# Tuning a minibinder against a cupin protein

The target is a cupin domain-containing protein from Methanomicrobiales.

Target sequence: MMNRKDTPDESEQEIVHFPDFQVDTQDTPWYQHPEWDGVFLKDLVGGKDTGGRFSYHLVRVWKDCRITDHDHATQWEWNRVIGGKGVFTFGDAEIPLVPGQTFVTPPGVPHGVRVDHSDLTLLAMFVPALV

The starting design, a 68-residue minibinder: QKKMTEEEIEEVVERAEALIEAHADNDTKEFRILRLALKKLKDTDPDDEDDYNFIANALQQALKKAQQ

Co-folded model of the target and the binder:
């Protein structure tokens, strides 16, 4: 019998535990990315919580939408696919995205994401913090 | 994210449809997102409750911005 995940949105119900307090991420809003239509962010850990050392986010990209090629001058970016399928672009290379895959983008390296068939959900970390 | 009731979602859909009809030629980012969210909601099975609620909230946000 195959193990399966509980629900598609389990991460949206997740509690973020700090030593002295906790945050129920159900209370943390998703917001539309200012530059990319159909791309949404939820800030799970912000730079203010880490002294600017890192930030940690859920990212949702709707079907047929994209994160166009861009770079981050100072941040390393870690991403893990937690739902859906897409294509990660890394200069001239294209890498298929499926749940469980991780990819890392060093500072200054152009990258992007597109989705064609299903919504994509990523867990993204930035070092130092994005916001 | 707020859990929207069926009645709240129906009201947001009706208001979004009316606004889009009244501004059919509007191609601003606000109206592109409004149309995208409405289409997305209509294409989503209401029994996928978390996804449906996510999209309903996105539609509500888009409606507010388009009305500004």

The site centres on a target loop running from Trp30 to Gly38, together with Phe40, Arg60, Trp62 and Asp119. It mixes aromatic surfaces with charged groups, and the binder meets it mainly through helices 2 and 3.

Nothing here has been measured: every structure and every effect on binding is a model's prediction. Each round mutates the binder and compares the result with the baseline, the best design so far.

## 1. I33N/L36Y

On binder helix 2, Ile33 rests against the target's Gln32 and Asp37, and Leu36 against the target's Trp62. With I33N/L36Y, the binder is predicted to hold the target far more loosely.

The model finds no reliable pose, so the new contacts are unknown. A shorter polar group and a bulky ring could each disturb the packing. The starting design remains the baseline.

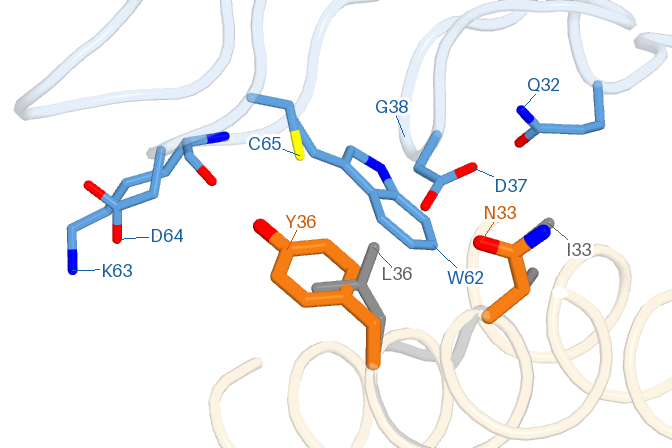
I33N/L36Y laid onto the baseline pose, with old side chains in gray, new ones in orange and target residues, including Gln32, Asp37 and Trp62, in blue. Each close-up shows one of several predicted models, with close polar atoms joined by dashes; only those that persist from model to model count as bonds in the text.

## 2. Q1N/K40L

The binder's Gln1 touches target Trp30 and shares a backbone hydrogen bond with target Gln26. Its Lys40, on helix 2, lies against target Trp62 and forms a salt bridge with target Asp119. The Q1N/K40L variant is predicted to bind worse.

Its placement is uncertain. Leucine cannot form a salt bridge, which may explain the loss, though Q1N could contribute.

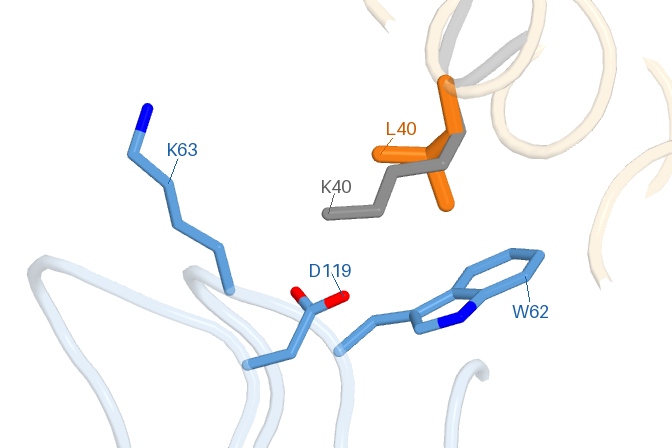
K40L overlaid on the baseline pose near target Trp62, Lys63 and Asp119.

## 3. I33H

Histidine replaces the binder's Ile33, which touches target Gln32 and Asp37. Predicted binding goes down.

No dependable pose emerges. A flat, rigid ring may fit this stretch of target loop poorly.

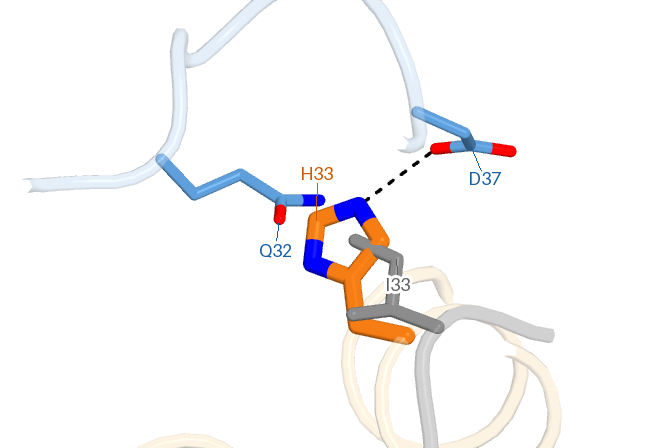
I33H beside target Gln32 and Asp37.

## 4. A58W

Ala58, on binder helix 3, sits against the target's Phe40 and Trp62. After A58W, computed binding is far worse than the baseline's.

The model cannot settle on a pose. Where a methyl group already reaches two aromatic rings, there is probably no room for tryptophan.

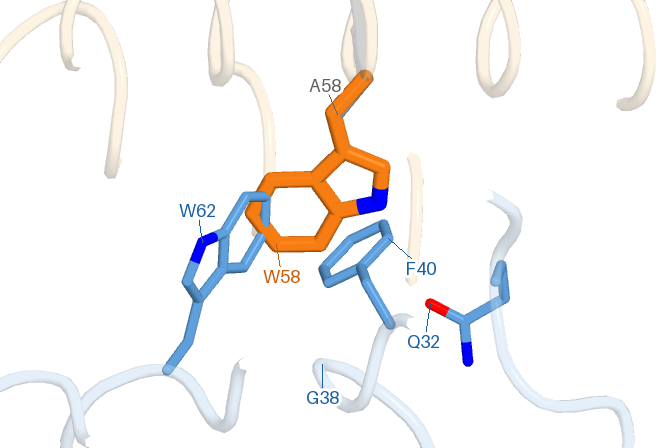
A58W overlaid on the baseline pose near target Phe40 and Trp62.

## 5. I33E/D51H

The binder's Ile33 touches target Gln32 and Asp37, while its Asp51, on helix 3, pairs with target Arg60. With I33E/D51H, the modelled grip is far looser.

The new contacts are unresolved. Glutamate would bring a negative charge near target Asp37, and histidine gives up the charge that attracts target Arg60. Either could be responsible.

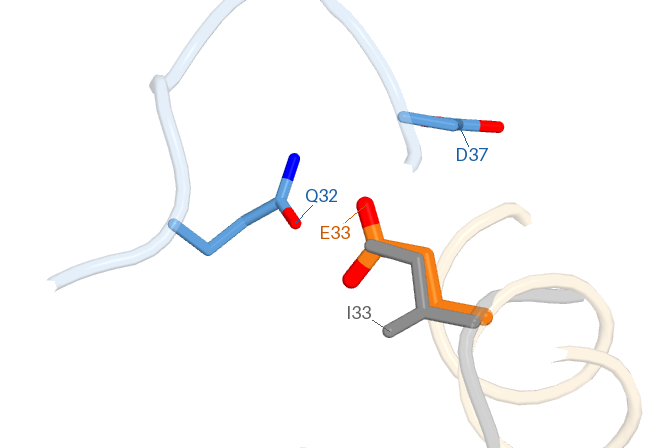
I33E overlaid on the baseline pose near target Gln32 and Asp37.

## 6. L36Y

This mutation from round 1 now comes alone, replacing the binder leucine that lies against target Trp62. The L36Y variant is expected to bind worse.

It has no reliable pose, and tyrosine may be too bulky here. The loss is smaller than in round 1, suggesting that I33N adds harm of its own.

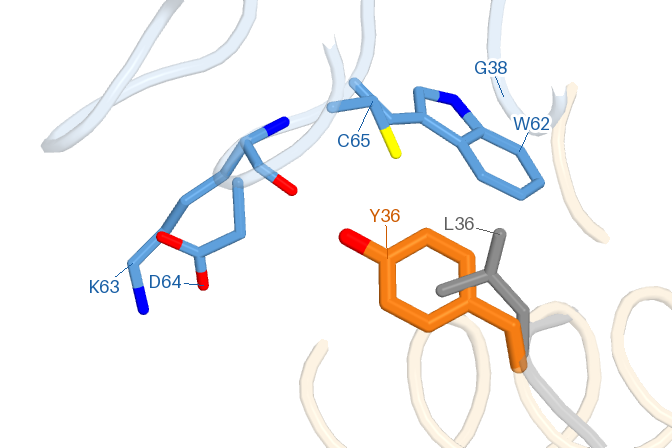
L36Y overlaid on the baseline pose near target Gly38, Trp62 and Cys65.

## 7. R32V

Arg32, on binder helix 2, forms a salt bridge with the target's Asp37. With R32V, predicted binding drops.

The pose is uncertain, but valine has neither the charge nor the reach for that bridge, a likely cause of the loss.

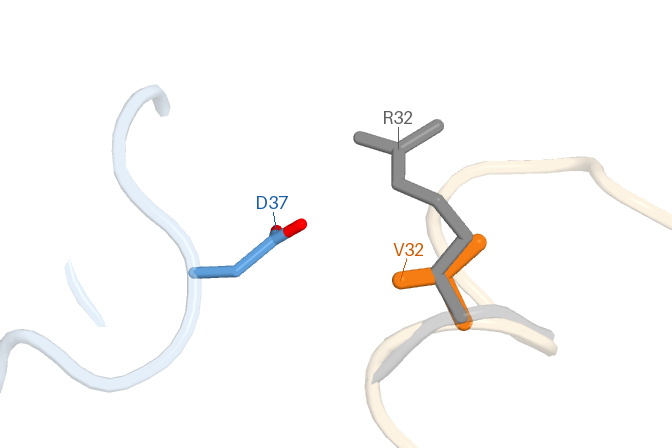
R32V beside target Asp37.

## 8. K40N

Asparagine replaces the binder's Lys40, which contacts target Trp62 and Asp119. Modelled binding after K40N is far worse than the baseline's.

No clear pose results. Lysine offers a hydrocarbon stem to the ring and a positive tip to the acid, and asparagine supplies neither. The milder loss in round 2 hints that leucine preserves some of the packing.

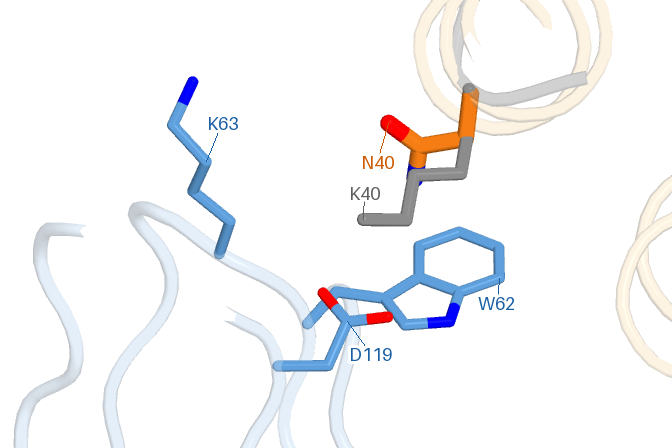
K40N overlaid on the baseline pose near target Trp62, Lys63 and Asp119.

## 9. D27K/D50E

Asp27, in a binder loop, has no lasting contact with the target. Asp50, on binder helix 3, lies near another negative charge, the target's Asp9. With D27K/D50E, the binder is predicted to hold on more tightly.

Neither new side chain touches the target consistently, but the close pairing of like charges disappears, and the binder's Arg32 and Leu36 gain packing against target Asp37. Reduced repulsion is a plausible reason, although the two mutations cannot be separated. Both are carried into the new baseline.

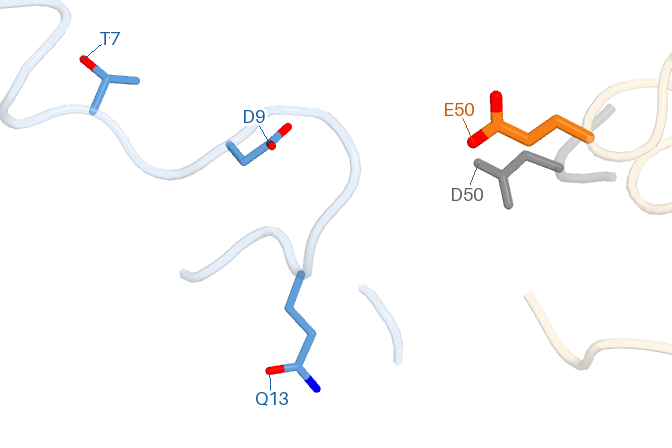
D50E with target Thr7, Asp9 and Gln13.

## 10. I33R

In the current baseline, the binder's Ile33 rests only against target Gln32. With I33R, computed binding goes up.

Arginine keeps that contact, hydrogen-bonds to the backbone of target His33 and Pro34, and forms a salt bridge with target Asp37. Meanwhile, binder Lys29 loses its hydrogen bond to target Pro34, and binder Arg32 loses its packing against target Asp37.

The trade appears worthwhile, probably because arginine's long, flexible stem delivers a positive tip to a loop rich in oxygen atoms. Asparagine, histidine and glutamate all lack that combination. I33R joins the baseline.

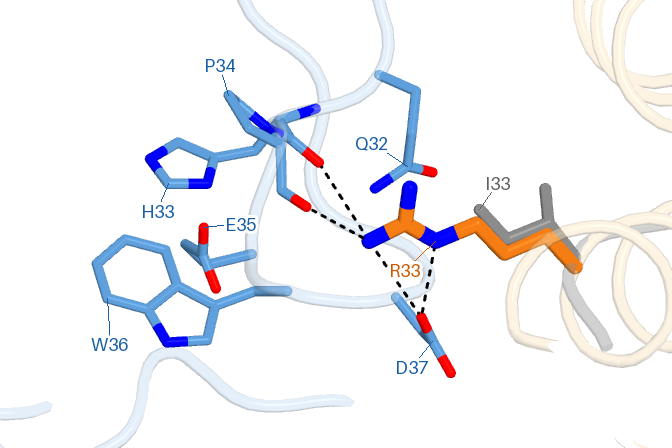
I33R with target Gln32, His33, Pro34 and Asp37.

## 11. L36V/D51W

The binder's Leu36 now touches target Asp37 and Trp62, and its Asp51 still pairs with target Arg60. The L36V/D51W variant is predicted to bind far worse.

The model cannot place it reliably. Valine may fall short of leucine's contacts, while tryptophan removes a salt bridge and adds bulk. Their shares of the loss are unknown.

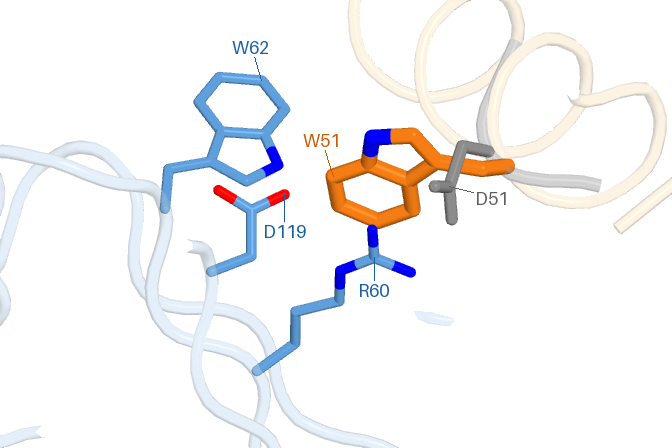
D51W overlaid on the baseline pose near target Arg60, Trp62 and Asp119.

## 12. A58E

Glutamate replaces the binder's Ala58, which is tucked against target Phe40 and Trp62. Predicted binding after A58E falls far below the baseline's.

There is no trustworthy pose. Tryptophan and glutamate differ greatly in chemistry, so their shared failure points to limited space. Burying a charge may add to the cost.

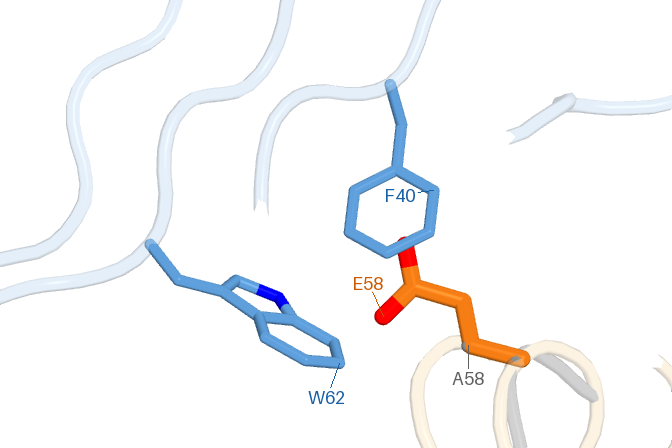
A58E overlaid on the baseline pose near target Phe40 and Trp62.

## 13. R33Q/K40D

The binder's Arg33 engages target Gln32, His33, Pro34 and Asp37, and its Lys40 engages target Trp62 and Asp119. With R33Q/K40D, the binder is expected to attach far more loosely.

The pose is unresolved. Two positive charges that served in salt bridges are gone, and the new aspartate may repel target Asp119.

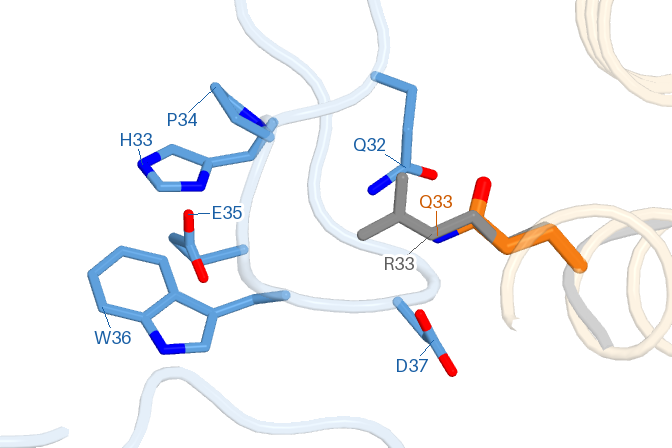
R33Q overlaid on the baseline pose near target Gln32, Pro34 and Asp37.

## 14. L36I

The binder's Leu36, against target Asp37 and Trp62, becomes its isomer isoleucine. The L36I variant binds far worse in the model.

Without a reliable pose, contacts cannot explain so large a loss. Isoleucine branches closer to the backbone, so shape may matter here beyond hydrophobicity, which would also fit the tyrosine and valine variants.

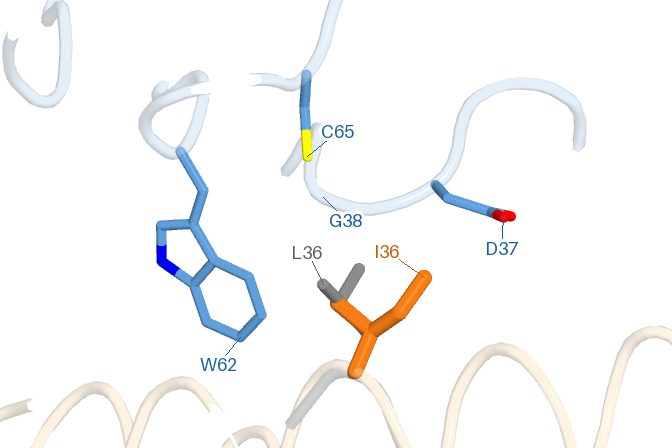
L36I overlaid on the baseline pose near target Asp37, Trp62 and Cys65.

## 15. R33V/F54I

The binder's Arg33 holds the target loop around Pro34 and Asp37. Its Phe54, on helix 3, nestles among target Trp30, Phe40, Arg60 and Trp62. With R33V/F54I, predicted binding drops sharply.

The binder shifts position: its Val33 meets target Tyr31, and its Ile54 only grazes target Glu35. Binder Ala37 and Ala58 lose contact with target Trp62, and binder Gln1 loses its hydrogen bond to target Gln26. Shrinking two well-connected side chains together seems to unseat the interface.

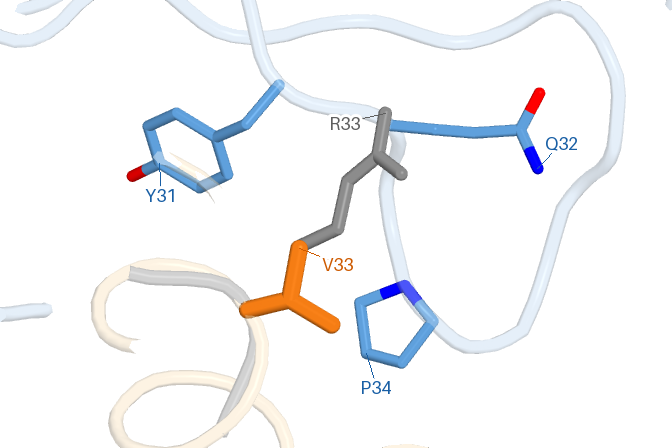
R33V near target Tyr31, Gln32 and Pro34, with the old binder laid onto the new pose.

## 16. F54Y

This mutation adds a hydroxyl to the binder's Phe54, amid target Trp30, Phe40, Arg60 and Trp62. Computed binding after F54Y is far worse than the baseline's.

No convincing pose is found. The pocket may lack either the room or a hydrogen-bond partner for the hydroxyl.

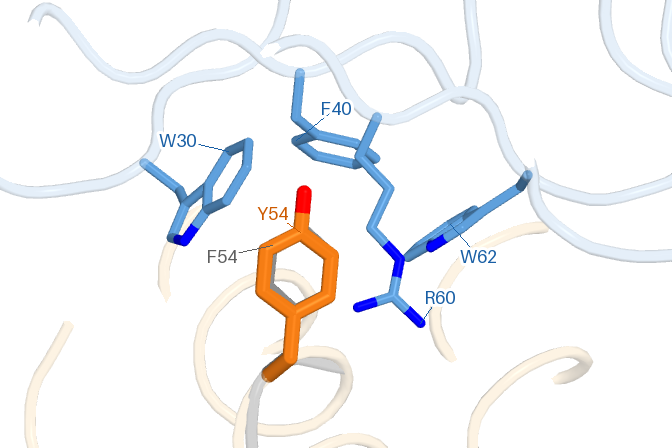
F54Y overlaid on the baseline pose among target Trp30, Phe40, Arg60 and Trp62.

## 17. I55A

Ile55, on binder helix 3, leans against target Trp62. With I55A, the binder is predicted to bind more tightly.

Alanine only brushes that ring, and binder Asp51 now lies near the like charge of target Asp119. These contacts do not explain the gain. Alanine may ease crowding or stabilize the helix. I55A joins the baseline.

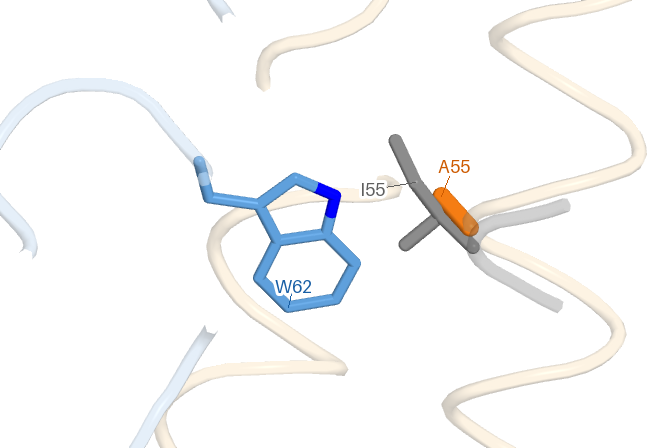
I55A beside target Trp62.

## 18. E50K

Lysine replaces the binder's Glu50, which has no consistent target contact. The E50K variant is predicted to bind about as well as the baseline.

The lysine makes only glancing contact with target Asp9, perhaps too little for the opposite charges to matter. The baseline keeps Glu50.

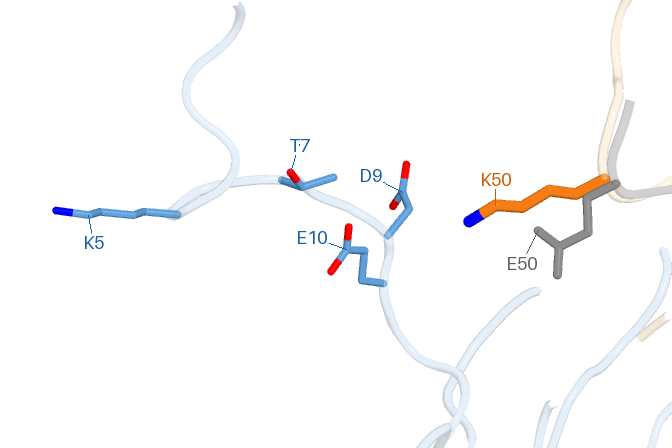
E50K with target Lys5, Thr7, Asp9 and Glu10.

## The final design and what the target wants

The highest-ranked design carries D27K/I33R/D50E/I55A. It is predicted to bind far better than the start, and its interface is modelled with confidence.

Final sequence: QKKMTEEEIEEVVERAEALIEAHADNKTKEFRRLRLALKKLKDTDPDDEEDYNFAANALQQALKKAQQ

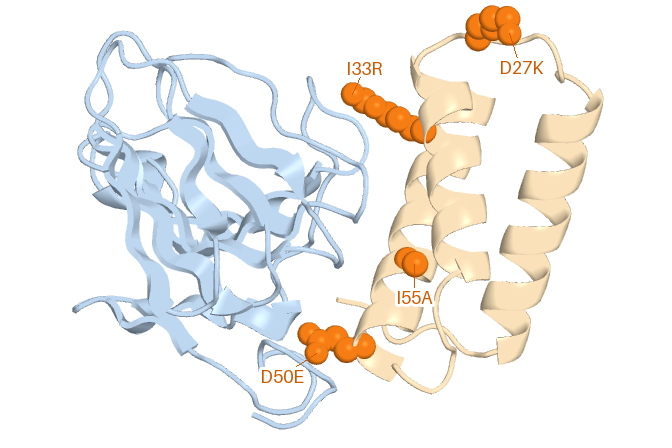
The final complex, with the target in pale blue, the binder in pale orange and side chains that differ from the start as orange spheres.

The predictions favor a closely fitted nonpolar surface around the target's Trp62 and Phe40. On the binder, that means leucine at 36, phenylalanine at 54 and alanine at 58, with alanine preferred over isoleucine at 55. Binder Ala37 also touches target Trp62, and binder Gln1 and Gln61 bond to the target's backbone, but none of these three is tested alone.

Around that core, the predictions favor long, positive binder side chains: Arg32 and Arg33 for the target loop bearing Asp37, and Lys40 for target Asp119. Binder Asp51 looks worth keeping opposite target Arg60, though it is only ever changed alongside another residue. Binder position 50 accepts glutamate or lysine about equally.

The changes to avoid, according to the model, are enlarging binder position 58, removing the positive charges at 32, 33 or 40, and altering the shapes at 36 and 54, where even L36I and F54Y carry large predicted costs.